# A nanobody at the strands and loops of a DUF1579 protein

A tryptophan on a β-strand, with charged loops nearby, marked the binding site on the target, a bacterial DUF1579 domain-containing protein. All structures and binding effects described here were computer predictions, not laboratory measurements.

Target sequence: MNEHRRVKPEVGSRDFDFEFGEWEVQHRTKRADGTWLEFSGTSVTRPTMDGMGNVEENRFHKPGGVTRGLALRTYDAKADLWAIWWVDGRDPHAALDPPVKGRFVEGVGTFYADNIVDGKTIRTRYIWSKITARTARWEQALSMDAGATWDTNWIMEFRRQ

Starting nanobody: QVQLVEYGGGSVQAGGYLRLSCVASGSLSLLRIVGWYRQAPGKERELVASISLDGITKYADSVKGRFTISRDNAKNTVYLQMNSLKPEDTAVYYCAAGARFFPPKDYWGQGTQVTVSS

Computed backbone of the complex, before any changes:
Amino acid sequence: MNEHRRVKPEVGSRDFDFEFGEWEVQHRTKRADGTWLEFSGTSVTRPTMDGMGNVEENRFHKPGGVTRGLALRTYDAKADLWAIWWVDGRDPHAALDPPVKGRFVEGVGTFYADNIVDGKTIRTRYIWSKITARTARWEQALSMDAGATWDTNWIMEFRRQ
Amino acid sequence: QVQLVEYGGGSVQAGGYLRLSCVASGSLSLLRIVGWYRQAPGKERELVASISLDGITKYADSVKGRFTISRDNAKNTVYLQMNSLKPEDTAVYYCAAGARFFPPKDYWGQGTQVTVSS
């Protein structure tokens, strides 16, 4: 008995379709003294792997000049999870750090990674939210206490070009 | 969560030398790249030298052969040795670092003045 395997649509594979295209980005990053630094940038995201992944190129207009980075995202349909890696253009041959992993629920994407530094666990959280055809928000927070409290330290406000 | 503090600035005559230190309050292993930047009055802040986690260095053309960046992971310190100083090197020097693990969050020190008299 021979059966061809029926291919199901990948339920979450289109979660990042909103980000495809070109964006102006306003960045806010938190300094050690609790004040915020603002700077501008751009972002361009394109699909790859027939929609099972995407690549986002960021340009940051920071003090000291323009820097660049790539976010690489892949979707695992079996796990219903995305993984997101970062490549810093200032050190392009560095080994990749472990990815954040997560998914979207009702238009809000939440992603986590744990990393151990000097025997202590640092948990990173990304949140994608406030998504429309022309805007989106991304934020990053760190937790030093296994997710009990969070320090938001970077906010990106996207506006479509 | 990482604080950078610069030490070693001051006034010197042209042809002299200084060594700057950038001390991190956290582990240098949280920082994938550390750099020295400078800003003279009325000018844009510019990269002087950088050193990656793997020890790969870069230098601005204006300082090649005169400045050397190095790191000591045990002391959580990055150094800038500045030889053959010129009046054009007069600036506030800032230590800055890019974080690992996500789109880079940069940390900046408050800066240290270097003044080179002719």
């Amino acid at each position: 008995m021979n059966e061809h395997r029926r291919v199901k649509p990948e339920v979450g594979s289109r979660d990042f379709d909103f980000e495809f295209g070109e964006w102006e980005v306003q960045h806010r990053t938190k300094r050690a003294d609790g004040t915020w630094l603002e700077f501008s940038g751009t972002s361009v995201t394109r699909p790859t792997m027939d929609g099972m992944g995407n690549v986002e190129e960021n340009r940051f207009h920071k003090p000291g000049g323009v820097t660049r980075g790539l976010a690489l995202r892949t979707y695992d349909a079996k796990a219903d999870l995305w993984a997101i890696w970062w490549v810093d253009g200032r050190d392009p041959h560095a080994a990749l750090d472990p990815p954040v992993k997560g998914r979207f629920v009702e238009g809000v994407g939440t992603f986590y990674a744990d990393n151990i530094v000097d025997g202590k666990t640092i948990r990173t959280r990304y949140i994608w939210s406030k998504i429309t055809a022309r805007t989106a928000r991304w934020e990053q927070a760190l937790s030093m206490d296994a997710g009990a409290t969070w320090d938001t330290n970077w906010i990106m406000e996207f506006r479509r070009q | 969560q990482v604080q950078l503090v610069e030490y070693g600035g001051g006034s010197v005559q042209a042809g002299g030398y200084l060594r700057l230190s950038c001390v991190a309050s956290g582990s240098l292993s949280l920082l994938r790249i550390v750099g020295w930047y400078r800003q003279a009055p009325g000018k844009e802040r510019e990269l002087v030298a950088s050193i990656s986690l793997d020890g790969i260095t870069k230098y601005a053309d204006s300082v090649k052969g005169r400045f050397t960046i190095s790191r000591d992971n045990a002391k959580n310190t990055v150094y800038l040795q500045m030889n053959s100083l010129k009046p054009e090197d007069t600036a506030v020097y800032y230590c800055a670092a890019g974080a690992r693990f996500f789109p880079p969050k940069d940390y900046w020190g408050q800066g240290t003045q270097v003044t080179v008299s002719s």

Numbering runs sequentially along each chain, without an antibody scheme. Each variant was compared with the parent sequence, the best design up to that point. Mutations always refer to the binder.

## CDR2 and CDR3

The first variant combined D54E, G98I and K105Q. Asp54 lay near the target's like-charged Asp91, Gly98 grazed its Arg90, and Lys105 met its Lys30 backbone, Asn153 and Trp154. Once this variant was adopted, the binder was predicted to bind more tightly, and all three mutations were kept. Glu54 hydrogen-bonded to the target's Ala95 backbone, Ile98 rested against Arg90, and Gln105 added hydrogen bonds to target Thr29 and Arg90. Neutral glutamine may suit these basic surroundings, although no mutation could be credited alone.

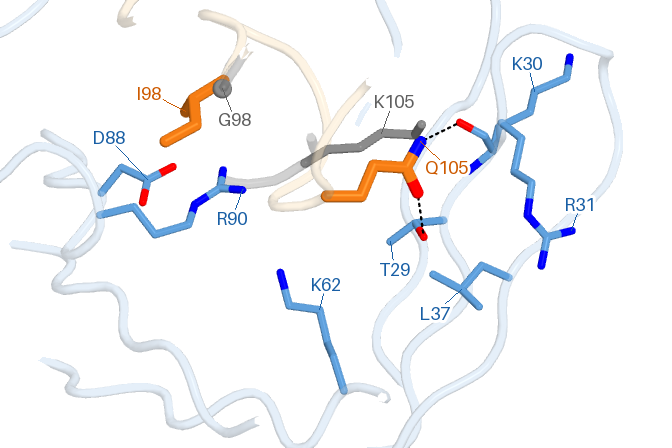
K105Q and G98I near target Thr29, Lys30 and Arg90, with old side chains gray, new ones orange and target residues blue. Only one of the repeated predictions is pictured each time, with dashes for its possible hydrogen bonds; the text goes by what most predictions agree on, which may be fewer bonds.

E54D, F102G and Q105K restored two starting residues and removed a ring that lay against target Leu142. For this variant, the predicted strength of binding shrank. The hydrogen bonds to the target's Ala95, Thr29 and Arg90 disappeared, and Gly102 made only glancing contact. Any of these losses could have contributed.

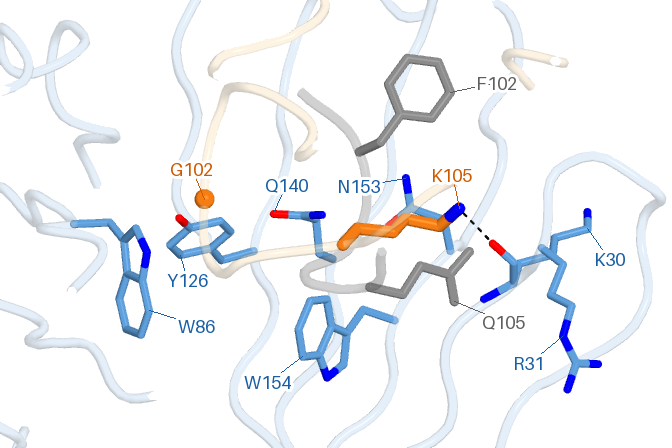
Q105K and F102G near target Lys30, Gln140 and Trp154.

I33R, R100Y and F102L replaced contacts with target Asp91, Asp97 and Leu142, respectively. Applied to this binder, they yielded a much looser predicted complex. Arg33 and Leu102 scarcely reached the target. Tyr100 lay against its Asp97 and Val117 but could not reproduce arginine's salt bridge, a plausible part of the cost.

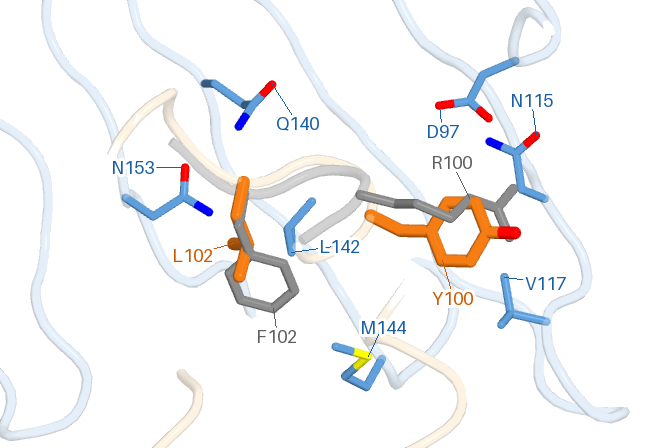
F102L and R100Y near target Asp97, Val117 and Leu142.

F101S removed a ring that touched target Asp97, Asn115 and Leu142, at a position whose backbone bonded to target Gln140. Once this variant was adopted, the binder was predicted to bind far more loosely. Ser101 still hydrogen-bonded to Gln140, but the packing vanished and the binder shifted, suggesting that the ring had anchored CDR3.

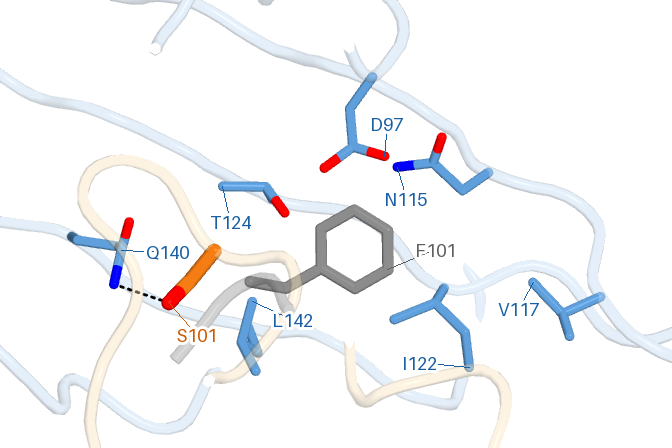
F101S beside target Asp97, Asn115, Gln140 and Leu142.

## CDR1 and CDR3

L30Y and I33P altered a leucine against target Val117 and Ile122 and an isoleucine against target Asp91. For this variant, computed binding strength fell sharply. Tyr30 kept the same partners, while Pro33 touched target Arg90 instead. The contacts explained little, though proline may have strained CDR1.

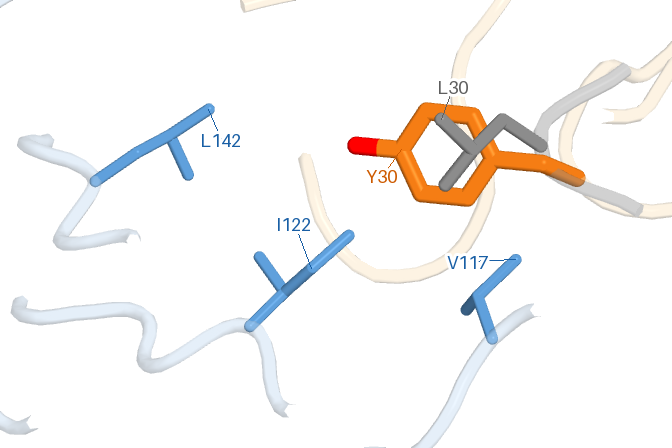
L30Y beside target Val117, Ile122 and Leu142.

S27D, R100W and F102W replaced a hydrogen bond to target Asp118, the salt bridge to its Asp97 and packing on its Leu142. Together they yielded a far looser binder in the prediction. The variant could not be placed reliably, so its contacts were unknown. Repulsion between aspartates and crowding by the tryptophans were both conceivable.

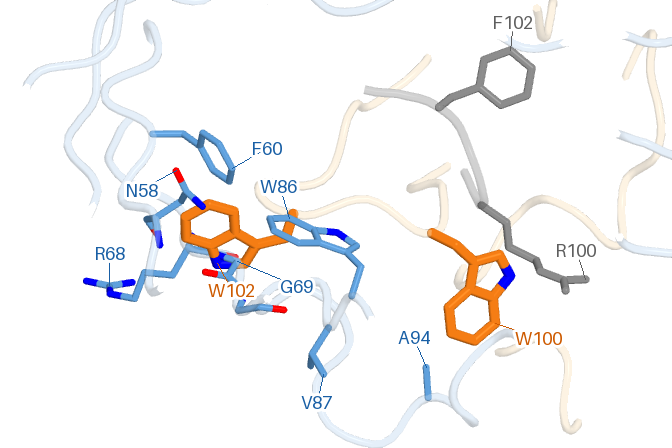
F102W and R100W overlaid on the parent's pose, with target Phe60, Leu70 and Trp86.

R32N and P104M changed another salt-bridge partner of target Asp97 and a proline that met target Phe60, Trp154 and Lys62. With these adopted, the modelled binder held more loosely. Asn32 only brushed target Asp91. Met104 retained the aromatic contacts but lost the backbone bond to Lys62, so lost charge pairing or a less rigid loop could have been responsible.

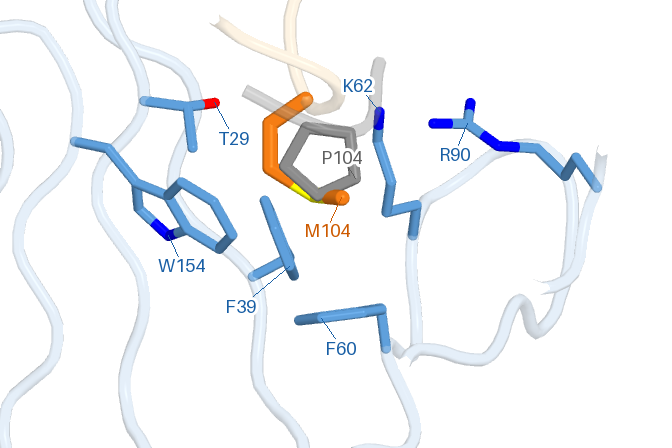
P104M among target Thr29, Phe60, Lys62 and Trp154.

R32L and R100K changed both arginines paired with target Asp97. For this variant, the expected strength of binding declined. Lys100 preserved its salt bridge, whereas Leu32 merely skimmed target Asp91 and Ala94. This pointed toward the missing charge at 32, although lysine may also have been an imperfect substitute.

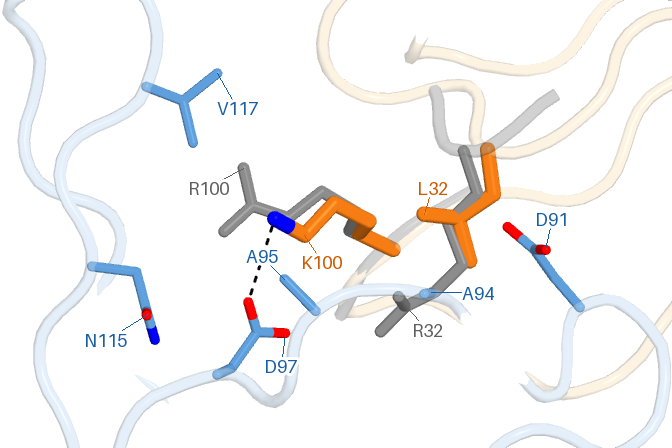
R32L and R100K around target Asp91, Ala94 and Asp97.

R32S, F101L and P104L replaced an Asp97 salt bridge, the ring beside target Asn115 and the proline beside target Trp154. Applied together, they gave a looser predicted binder. Ser32 hydrogen-bonded to target Asp91, Leu101 touched target Ile122 and Leu142, and Leu104 added target Phe39. These contacts apparently did not repay the loss of others, including the salt bridge and the backbone bond to target Gln140.

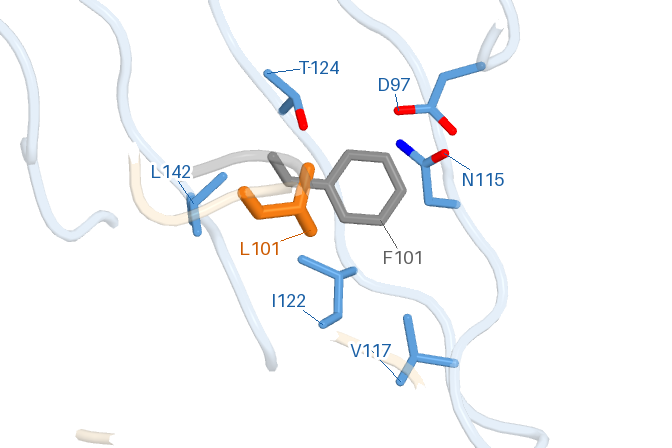
F101L among target Asn115, Ile122 and Leu142.

## The loops around target Ala95 and Asp118

E54M removed the glutamate that bonded to the target's Ala95 backbone and lay near its Asp91. Once this variant was adopted, the binder was predicted to bind about as before, and the parent sequence stayed. Met54 found no lasting partner. The hydrogen bond may have been worth little, or its loss was offset by relief of charge repulsion.

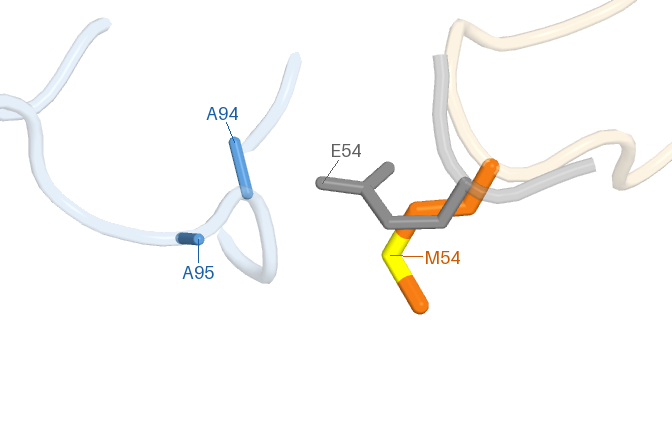
E54M near target Ala94 and Ala95.

S27V and F101M changed the serine bonded to target Asp118 and the ring against target Asp97, Asn115 and Leu142. For this variant, modelled binding weakened. Val27 touched target Val117 and Asp118 without a hydrogen bond. Met101 kept the backbone bond to target Gln140 but traded Asp97 and Leu142 for Ile122, perhaps filling the space less well than a flat ring.

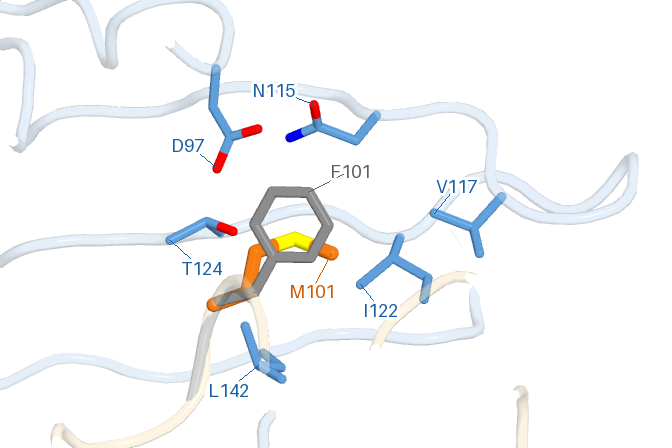
F101M among target Asp97, Asn115, Ile122 and Leu142.

S29L enlarged a serine that only skirted target Val117 and Asp118. Applied to this binder, it yielded a tighter predicted complex and was carried forward. Leu29 settled against Asp118, as did the binder's Ser27. The larger side chain probably closed a gap at the edge of the interface.

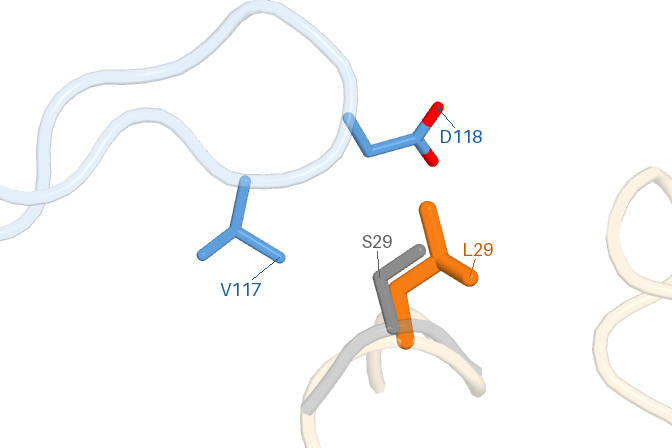
S29L beside target Val117 and Asp118.

## CDR3 along the target's strands

T57I and F102G changed a threonine with no persistent target contact and the ring against target Leu142. Once they were adopted, predicted binding tightened, and this became the parent sequence. Ile57 remained out of contact, and Gly102 only grazed target Gln140, Asn153 and Trp154. The contacts did not explain the gain, but glycine may have eased the loop's fit. Its earlier appearance in a weaker variant could have reflected the accompanying mutations.

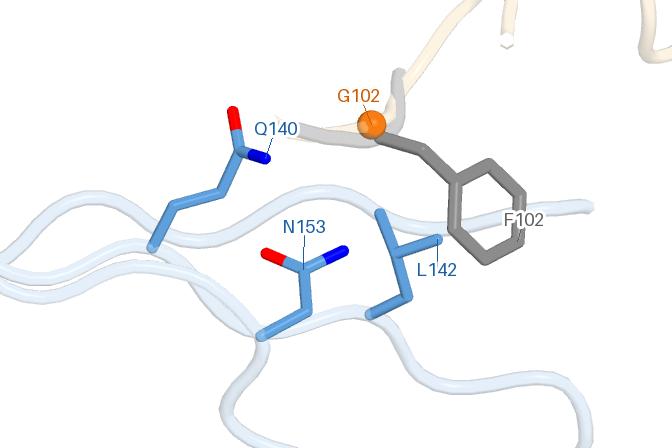
F102G near target Gln140, Leu142 and Asn153.

G102L placed a side chain at that lightly engaged position. For this variant, the computed strength of binding shrank. Leu102 made only marginal contact with target Gln140, Leu142 and Asn153. Although the binder's Leu30 and Phe101 gained contact with target Ile122, this isolated change suggested that glycine's small size or backbone freedom mattered more.

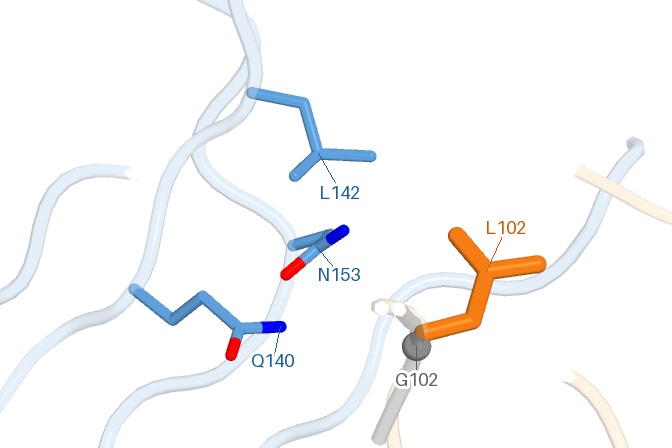
G102L near target Gln140, Leu142 and Asn153.

L29S and Q105K reverted the leucine against target Asp118 and the glutamine that met target Thr29, Lys30, Leu37 and Arg90. Together they yielded a much looser predicted binder. Both new residues barely reached the target. Ser29 undid a known predicted gain, and Lys105 may have been repelled by the target's nearby lysines and arginines.

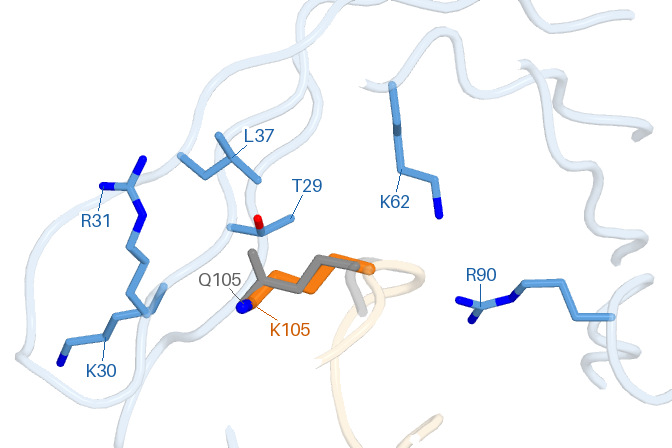
Q105K among target Thr29, Lys30, Arg31, Lys62 and Arg90.

R100L, F101L and D106S replaced the central ring, which now also touched target Val117, and salt bridges to target Asp97 and Arg90. With these adopted, the binder was expected to bind far more loosely. Leu100 hardly met Asp97, Leu101 touched target Asn115 and Ile122, and Ser106 offered Arg90 only a hydrogen bond. Losing charge pairing and aromatic packing together was the likely cause.

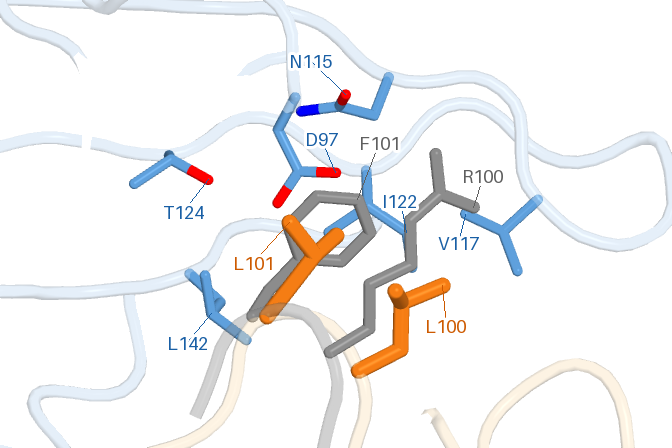
F101L and R100L near target Asp97, Asn115 and Ile122.

G102N and Q105L changed the glycine near target Gln140 and the glutamine bonded to target Thr29, Lys30 and Arg90. For this variant, predicted binding strength dropped steeply. Asn102 met target Trp86 and Tyr126, while Leu105 lay against target Thr29, Asn153 and Trp154 without hydrogen bonds. The binder's Phe101 lost target Gln140 and Leu142, suggesting that CDR3 had been displaced.

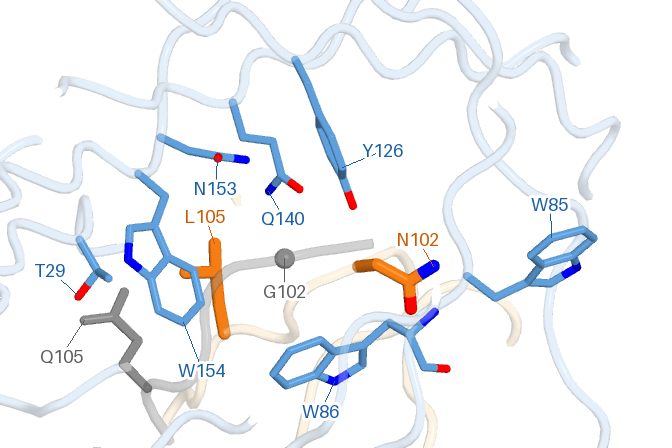
Q105L and G102N near target Thr29, Trp86, Tyr126 and Trp154.

## The assembled interface

The best design carried S29L, D54E, T57I, G98I, F102G and K105Q. It was predicted to bind far better than the starting nanobody, with a confidently modelled interface.

Final sequence: QVQLVEYGGGSVQAGGYLRLSCVASGSLLLLRIVGWYRQAPGKERELVASISLEGIIKYADSVKGRFTISRDNAKNTVYLQMNSLKPEDTAVYYCAAIARFGPPQDYWGQGTQVTVSS

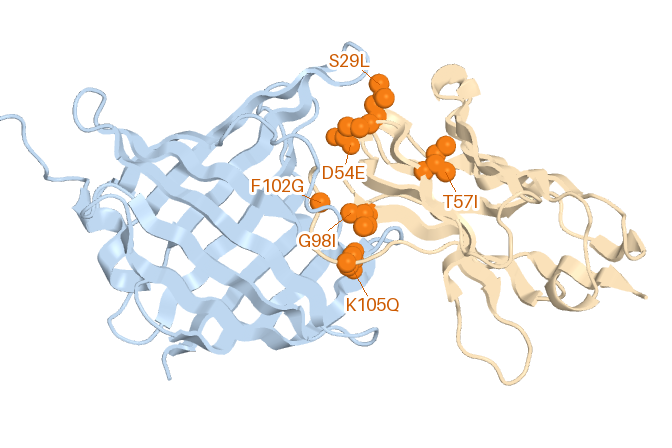
The final complex, with the target pale blue, the binder pale orange and side chains differing from the start as orange spheres.

The predictions favored phenylalanine at binder position 101, against target Asp97, Asn115, Val117 and Leu142, and leucine at 29, against target Asp118. At 102 they preferred glycine to leucine. Evidence from combined mutations supported positive residues at 32 and 100 for target Asp97, aspartate at 106 for target Arg90, and neutral, hydrogen-bonding glutamine at 105. Prolines at 103 and 104 supplied the packing on target Trp154, while position 54 tolerated methionine.

The predictions argued against shrinking Phe101, giving up the salt bridges, adding bulk at 102, or placing lysine or leucine at 105.